# Shaping a minibinder for a flavin reductase-like protein

The target is a flavin reductase-like domain-containing protein from unclassified Pelagibacteraceae, possibly represented here by a single domain.

Target sequence: MKKKQTLTSVFSLFSTGITIVTNGTKKSEYFGCTINSFTSVSLNPAMFLFCLGNDNKHLKTFKLQSPLNINILSNSQKSLSNKFAGRLKDRWKNLDYDLSKNKVPYFKKSLGLIEAKVFQKILAGDHTILLCKIINYSNFNSKKPLIYYKSKYQTI

Its site consists of β-strands and adjoining loops, offering nonpolar side chains and accessible backbone groups to a 63-residue minibinder.

Starting binder sequence: GIKYNFPPPDSPQAFQLLATLLAAARNSPKAKNHPVIRDILRQLKENFKDNPEAVREIEEALS

Predicted complex (target, then binder):
């Protein structure tokens, strides 16, 4: 009944980086969502997972084998993180982004970029686990990470 | 099948992966019975072989 609040408060003690997952290969389809559930799975084969709530209307756009990017955020991107954590529409029109080789948008001021494809979608209660294979990656060096700790953004 | 090269068992990344999959298996019969989830958990058990509490939690989730 109310035990989710206790579990969530404990999980919030675990500091994480912040990412924005992006997909869509046509301008009319671009989507982004701030997540902190990015989780390393394997180096070989190169894989990660992330989770989206089942109430996310764009969950269906992450089809098996479809391309996506993980934008690992730098400490200069708190505002960008907030923009993609909310539900505001039309956030791509005046936004500074580029396209990676997989034609999916990414943000050049990020700490790093992972280009990937959806390998599996696994229904897990009120969330879906997206297990992904990494196709390419980039480290944009000389930047510090955006951190999430105790339900607040932090920098180091 | 896939042989996963997991993060080191004493790393925060490995514990985060384990916690995510255990929560999924405990709260979702579909996740618990999903062949990919079960295969990852089975291999994670070996990765965490020197952590008896982690092994016990994995075995309970797979039971």
């Amino acid at each position: 009944m109310k035990k989710k609040q206790t579990l969530t408060s404990v999980f919030s003690l675990f500091s994480t980086g912040i990412t924005i997952v992006t997909n869509g290969t046509k301008k009319s389809e671009y989507f982004g969502c701030t997540i902190n559930s990015f989780t390393s799975v394997s180096l070989n084969p190169a894989m990660f997972l992330f989770c989206l709530g089942n109430d996310n209307k764009h969950l269906k756009t992450f089809k098996l084998q479809s391309p996506l990017n993980i934008n690992i955020l730098s400490n200069s991107q708190k505002s960008l993180s907030n923009k993609f954590a909310g539900r505001l529409k039309d956030r791509w029109k005046n936004l500074d982004y580029d396209l990676s080789k997989n034609k999916v948008p990414y943000f050049k001021k990020s700490l790093g970029l992972i280009e990937a494809k959806v390998f599996q979608k696994i229904l897990a209660g009120d969330h879906t686990i997206l297990l992904c294979k990494i196709i390419n990656y980039s480290n944009f060096n000389s930047k510090k990470p955006l951190i999430y700790y105790k339900s607040k953004y932090q920098t180091i | 099948g896939i042989k996963y090269n997991f993060p080191p068992p004493d790393s925060p990344q490995a514990f985060q992966l384990l916690a995510t999959l255990l929560a999924a298996a405990r709260n979702s019969p579909k996740a618990k019975n999903h062949p990919v989830i079960r295969d990852i958990l089975r291999q994670l058990k070996e990765n965490f072989k020197d952590n008896p509490e982690a092994v016990r939690e994995i075995e309970e989730a797979l039971s």

At the outset, the binder's N-terminal loop and first helix lie mainly along the target segment from Thr39 to Met47. Its second and third helices cover the target segment from Gln120 to Ala124.

Each round alters the template, meaning the best design so far, and is judged against it. All structures and effects on binding are computational judgments, not measurements.

## Round 1: valine in place of Ile40

Valine in place of Ile40, in the third helix, gives a far poorer predicted binder. The isoleucine only grazes target Leu131, yet with one methylene group removed the binder has no reliable modelled position. So slight a contact hardly explains the loss; the residue may also support the binder's own fold.

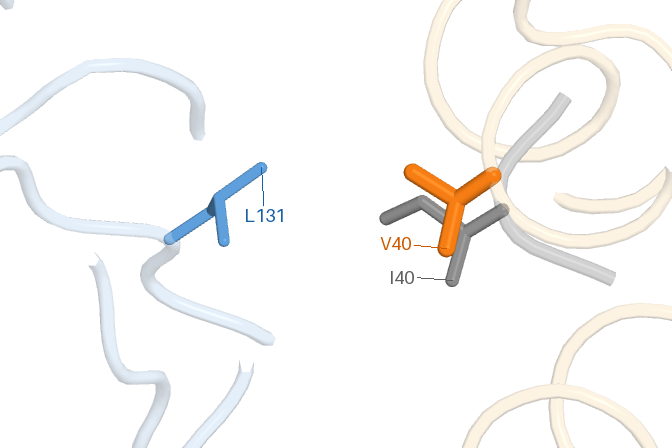
Valine in place of Ile40 beside target Leu131, with the old side chain gray, the new one orange and the target blue. Each close-up shows one of several predicted models, with close polar atoms joined by dashes; the text goes by what most predictions agree on, which may be fewer bonds.

## Round 2: tyrosine in place of Lys3

With tyrosine in place of Lys3, in the N-terminal loop, the design ranks far worse. Both residues brush target Asn44 and Pro45, so the contacts do not explain the cost of exchanging a flexible cation for an aromatic ring.

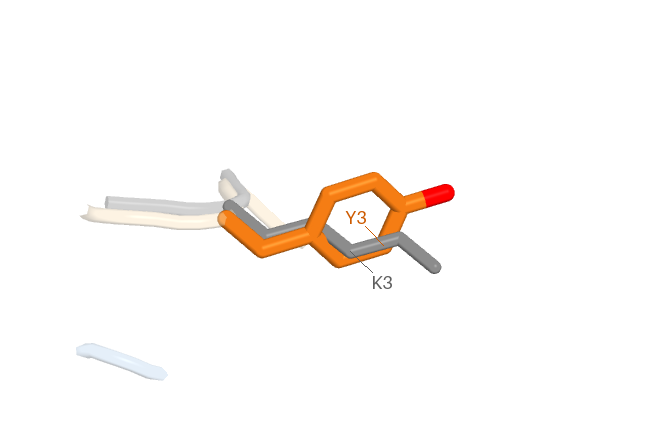
Tyrosine in place of Lys3, with no target residue near enough to be drawn.

## Round 3: isoleucine in place of Asn5, phenylalanine in place of Ala31

Isoleucine in place of Asn5 and phenylalanine in place of Ala31 are together predicted to weaken binding greatly. In the template, the backbone of loop residue Asn5 hydrogen-bonds to target Ser42 and the backbone of target Leu43, and the residue rests against target Asn44. Ala31, in the second helix, sits on target Ala124. The variant cannot be placed with confidence, and either a disturbed loop or crowding by the ring could be responsible.

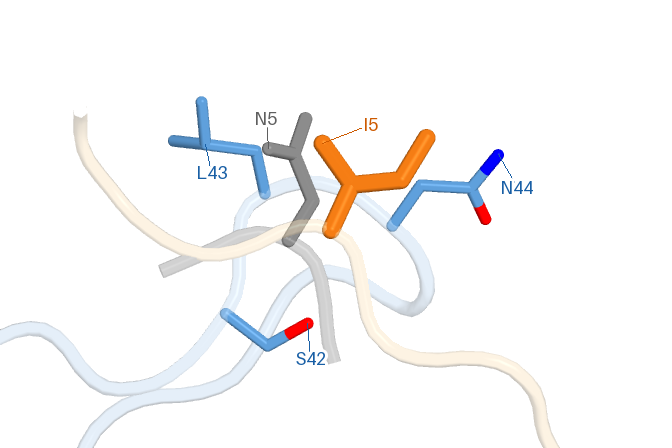
Isoleucine in place of Asn5, with target Ser42, Leu43 and Asn44.

## Round 4: valine in place of Ala24, leucine in place of Ala31, histidine in place of Ile40

A variant with valine in place of Ala24, leucine in place of Ala31 and histidine in place of Ile40 is expected to be a much weaker binder. The template's Ala24, in the first helix, lightly touches target Ala124 and Ile129. Both alanines gain bulk near target Ala124, while a polar ring replaces the aliphatic group near target Leu131. No dependable complex emerges, and the effects cannot be separated.

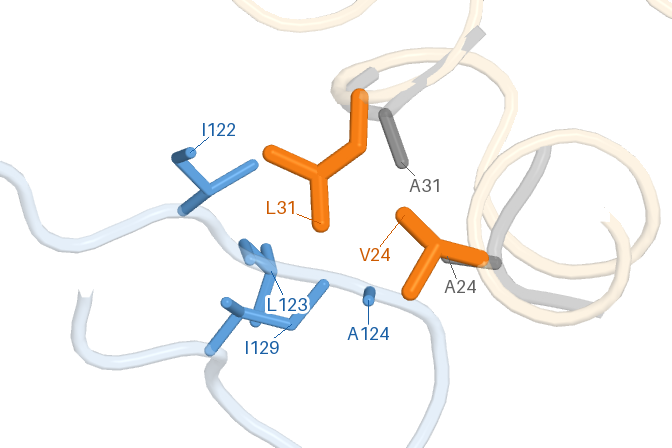
Leucine in place of Ala31 and valine in place of Ala24, overlaid on the template's pose, with target Ile122, Leu123, Ala124 and Ile129.

## Round 5: tyrosine in place of Leu21

Tyrosine in place of Leu21, in the first helix, is predicted to be strongly deleterious. The leucine just reaches target Leu49 and Ile129. A larger, hydroxyl-bearing ring may fit this nonpolar patch badly, although the variant's placement is too uncertain to show it.

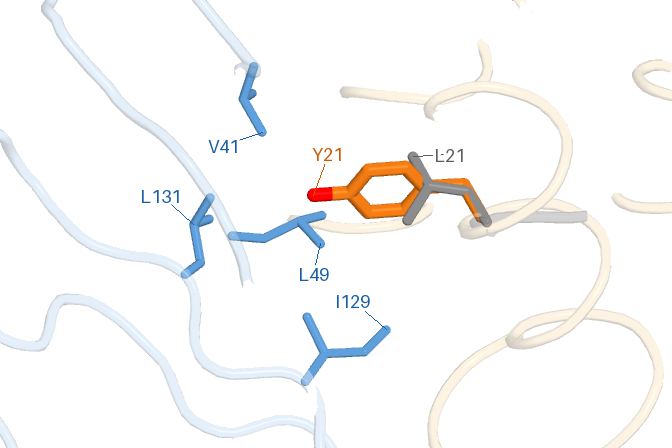
Tyrosine in place of Leu21, with target Val41, Leu49, Ile129 and Leu131.

## Round 6: glutamate in place of Lys3, phenylalanine in place of Leu17

Combining glutamate in place of Lys3 with phenylalanine in place of Leu17 yields a much poorer predicted binder. The first substitution reverses a charge near target Asn44 and Pro45. The second enlarges a first-helix residue seated on target Thr39 and Val41. Either could account for the lack of a well-defined complex.

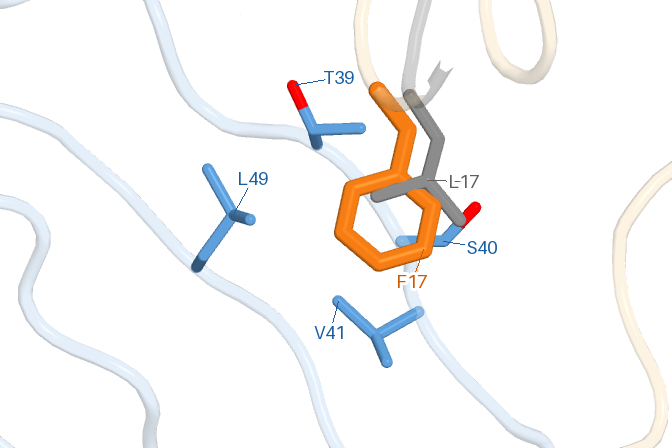
Phenylalanine in place of Leu17, with target Thr39, Ser40, Val41 and Leu49.

## Round 7: leucine in place of Ala31

On its own, leucine in place of Ala31 ranks far worse. The template's close fit against target Ala124 gives way to an uncertain binding mode, suggesting room for a methyl group and little more. This substitution alone could account for round 4, though that does not clear its partners there.

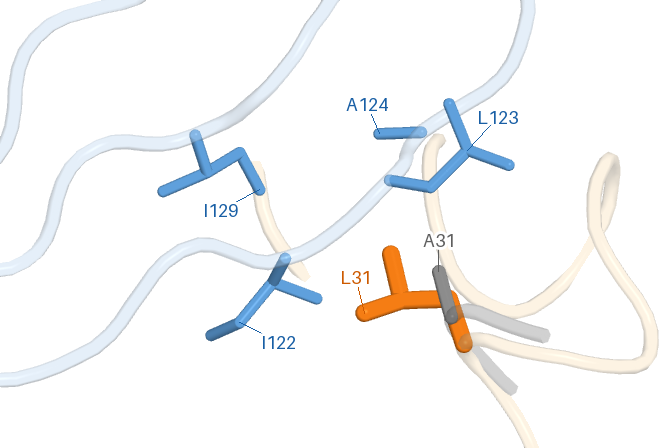
Leucine in place of Ala31, with target Ile122, Leu123, Ala124 and Ile129.

## Round 8: alanine in place of Pro7, glutamine in place of Leu17

Binding is predicted to weaken sharply with alanine in place of Pro7 and glutamine in place of Leu17. The loop proline skims target Ser40 and Val41, and the leucine covers target Thr39 and Val41. The variant has no trustworthy pose. A looser loop and a polar amide at a nonpolar contact are both plausible causes.

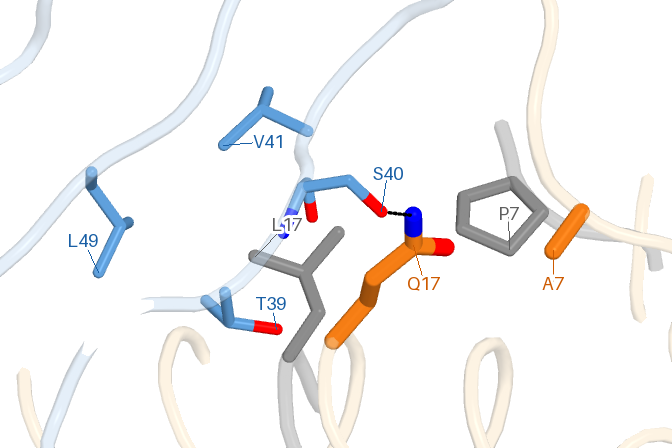
Glutamine in place of Leu17 and alanine in place of Pro7, with target Thr39, Ser40, Val41 and Leu49.

## Round 9: glutamate in place of Lys30

Glutamate in place of Lys30, in the second helix, is predicted to strengthen binding and enters the template. Both residues lie against target Leu123, so no new contact explains the gain. A negative charge near the start of a helix can stabilize it, which may contribute here.

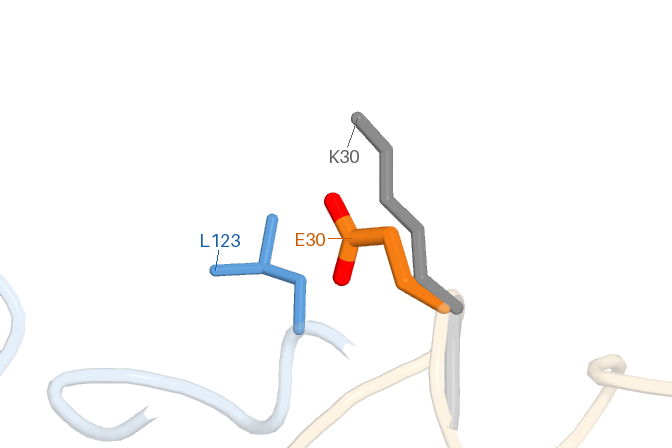
Glutamate in place of Lys30, with target Leu123.

## Round 10: lysine in place of Gln16

Lysine in place of Gln16, in the first helix, is predicted to be roughly neutral and is not retained in this round. It keeps the glutamine's contact with target Thr39 and adds a hydrogen bond to the backbone of target Phe38. The bond may only repay the cost of displacing water from the groups involved.

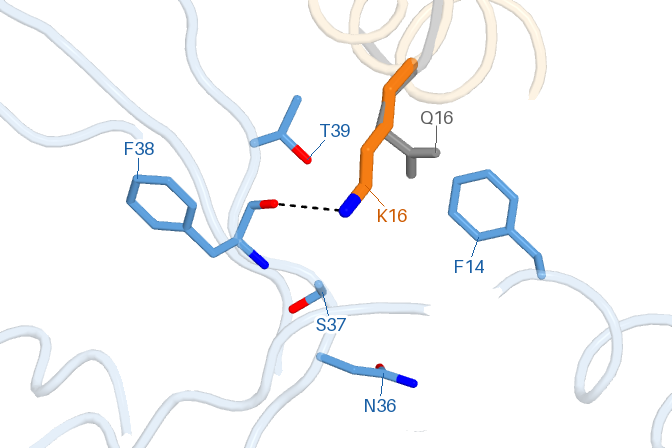
Lysine in place of Gln16, with target Phe14, Asn36, Ser37, Phe38 and Thr39.

## Round 11: lysine in place of Gln16 and Pro29, leucine in place of Ile40

With lysine in place of both Gln16 and Pro29, and leucine in place of Ile40, the design is a better predicted binder. All three substitutions carry forward.

Binder Lys16 still meets target Thr39 and now hydrogen-bonds to the backbone of target Asn36 and Phe38, whose carbonyls suit an ammonium group. Binder position 29, in the second helix, has no persistent target contact before or after. At binder position 40, a marginal contact shifts from target Leu131 to Val41. Lys16 alone is predicted to be neutral, so the gain probably involves at least one partner, but neither is isolated.

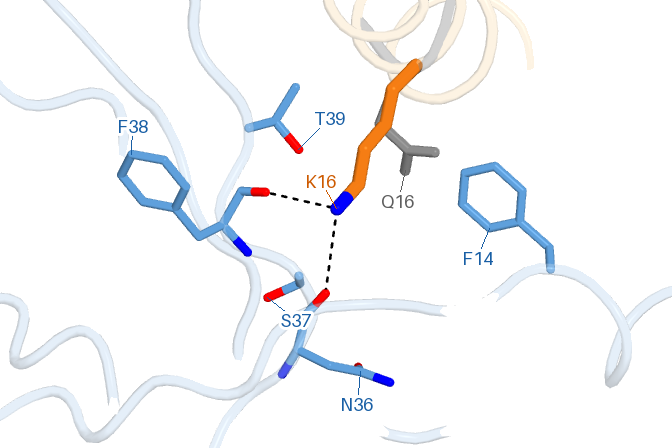
Lysine in place of Gln16, shown with target Phe14 and Asn36 through Thr39.

## Round 12: tyrosine in place of Phe6

Tyrosine in place of Phe6, in the N-terminal loop, is expected to make a much weaker binder. Either ring only grazes target Val41. Elsewhere, binder Tyr4 gains contact with target Pro45 and binder Lys16 with target Phe14, while binder Val36 loses the contact it has with target Ile122 in the current template. The added hydroxyl may shift how the whole binder sits.

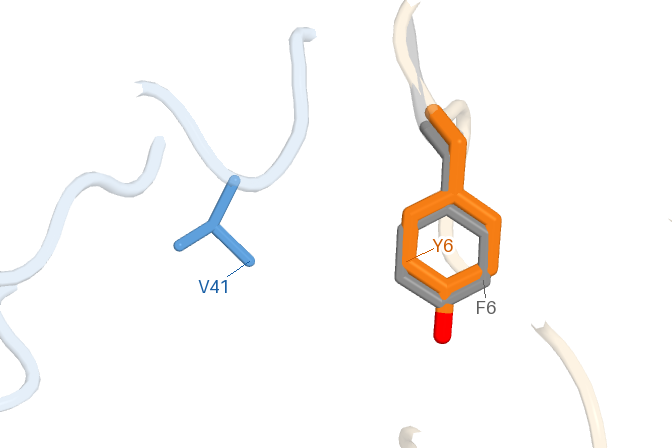
Tyrosine in place of Phe6, with target Val41.

## Round 13: valine in place of Lys3, phenylalanine in place of Leu17

The pairing of valine in place of Lys3 and phenylalanine in place of Leu17 ranks far worse. Valine keeps the faint contacts with target Asn44 and Pro45, while the ring retains target Val41 but exchanges target Thr39 for Leu49.

Binder Tyr4, Lys16 and Thr20 gain contacts with target Pro45, Phe14 and Leu49, respectively. However, Lys16 loses its bond to target Asn36, and binder Ala31 and Val36 part from target Ala124 and Ile122. The ring may lever the helices out of position, although the valine's share is unknown.

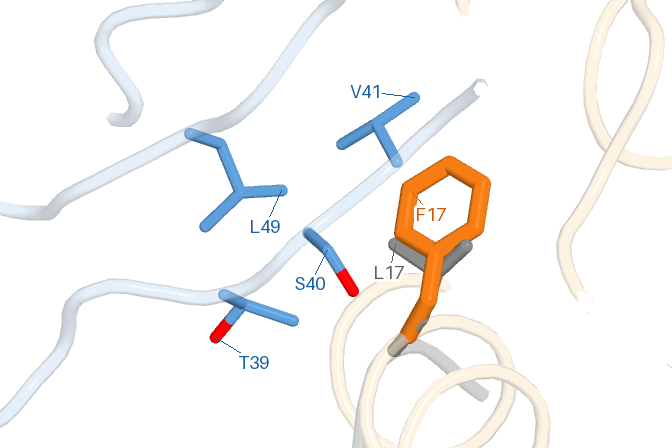
Phenylalanine in place of Leu17, beside target Thr39, Ser40, Val41 and Leu49.

## Round 14: tyrosine in place of Phe6, methionine in place of Ile37

Tyrosine in place of Phe6 with methionine in place of Ile37 is predicted to be highly deleterious. The tyrosine engages target Val41 more fully than phenylalanine does, and the third-helix methionine preserves the contact with target Ile122. These contacts do not explain the loss, but round 12 suggests that the tyrosine could be sufficient.

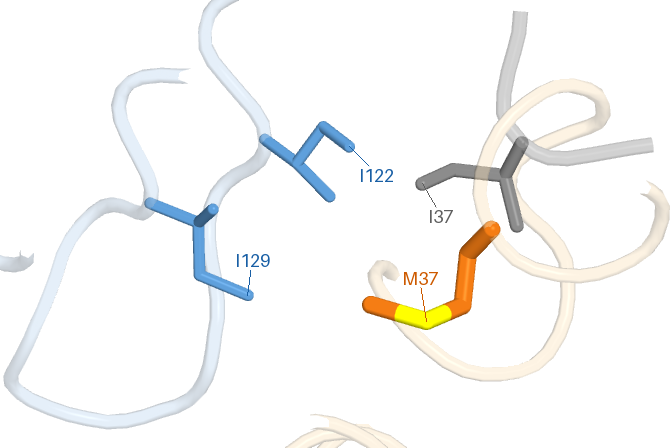
Methionine in place of Ile37, with target Ile122 and Ile129.

## Round 15: valine in place of Ala31

Valine in place of Ala31 produces a far poorer predicted binder. The residue still meets target Ala124, but binder Val36 loses target Ile122 as binder Lys16 gains target Phe14. Considered alongside the leucine variant, this suggests that even modest bulk here displaces the neighbouring helix.

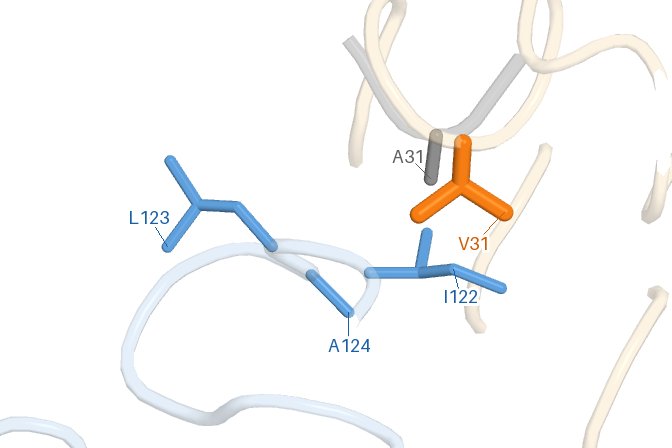
Valine in place of Ala31, with target Ile122, Leu123 and Ala124.

## Round 16: valine in place of Leu17, isoleucine in place of Leu21

Together, valine in place of Leu17 and isoleucine in place of Leu21 are predicted to weaken binding severely. The template's Leu17 rests on target Thr39 and Val41, and its Leu21 brushes target Leu49; the variant cannot be reliably positioned. Both replacements are nonpolar but β-branched, so altered shape or a less stable first helix may be the cause.

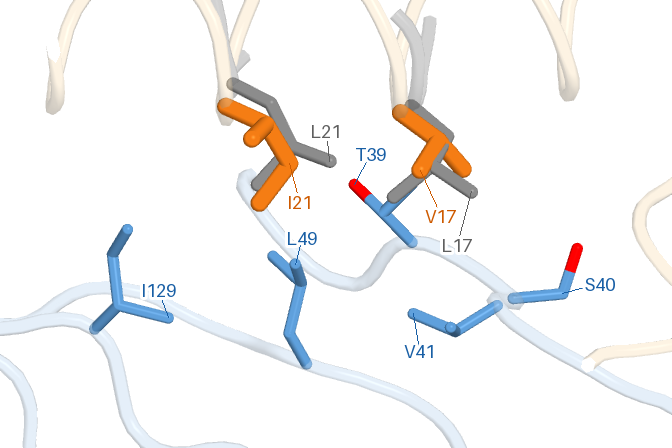
Valine in place of Leu17 and isoleucine in place of Leu21, with target Thr39, Ser40, Val41, Leu49 and Ile129.

## Round 17: lysine in place of Phe15, isoleucine in place of Val36

The design with lysine in place of Phe15 and isoleucine in place of Val36 is expected to be a stronger binder and becomes the template. Binder position 15, in the first helix, makes no lasting target contact with either residue. In the third helix, isoleucine meets target Gln120 and Ile122, as valine does. Its extra carbon may fill that contact better, or the lysine may suit the binder's surface; the round does not distinguish them.

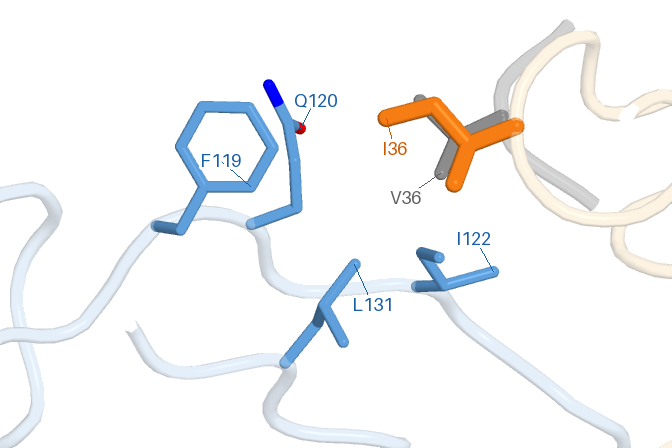
Isoleucine in place of Val36, with target Phe119, Gln120, Ile122 and Leu131.

## Round 18: valine in place of Asn27

Valine in place of Asn27, at the end of the first helix, ranks worse. Asparagine lightly touches target Gly125, and valine also grazes target Ala124. The hydrogen bond from neighbouring binder Ser28 moves from the backbone of target Gly125 to that of Leu123, its partner in the starting design. Valine may therefore reshape the turn out of the helix, a setting that often suits asparagine.

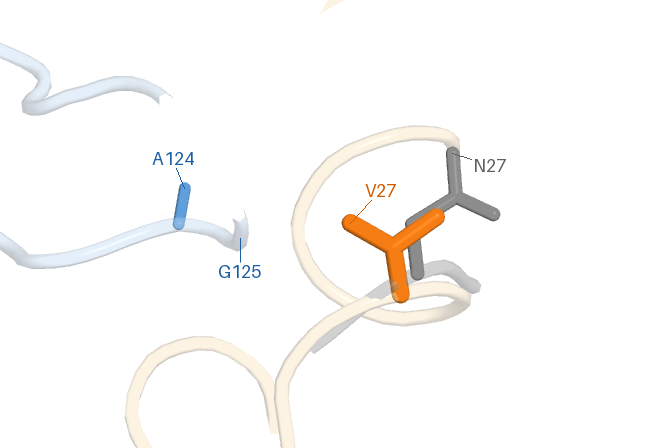
Valine in place of Asn27, with target Ala124 and Gly125.

## The resulting design

The best design is the template from round 17, a far better predicted binder than the starting design, with a confidently modelled interface. It carries Lys15, Lys16, Lys29, Glu30, Ile36 and Leu40.

Final binder sequence: GIKYNFPPPDSPQAKKLLATLLAAARNSKEAKNHPIIRDLLRQLKENFKDNPEAVREIEEALS

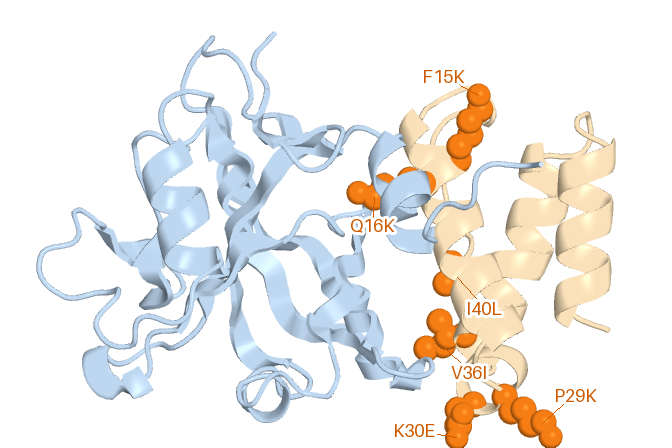
The final complex, with the target pale blue, the binder pale orange and side chains that differ from the start as orange spheres.

## What the target wants from a binder

The predictions favor a binder loop that combines backbone hydrogen bonding with nonpolar contact. Binder Asn5 bonds to target Ser42 and Leu43, binder Ile2 meets target Pro45 and Phe119, and binder Tyr4 covers target Val41, Ser42 and Met47. In the first helix, they favor leucine at position 17 against target Thr39 and Val41. Binder Lys16 can reach the target backbone, though it brings no predicted gain alone.

Along target Gln120 to Gly125, the favored binder offers a hydrogen-bonding Ser28, glutamate over lysine at position 30, a small Ala31, and His34, Ile36 and Ile37 around target Ile122.

In the binder, the predictions argue most directly against added bulk at position 31, tyrosine at positions 3, 6 or 21, valine at position 40 and, less strongly, valine at position 27. Every replacement of Leu17 also ranks far worse, though always in combination. Overall, they favor keeping both target segments engaged, since variants that gain contacts in one region while loosening the fit at target Ile122 are much poorer predicted binders.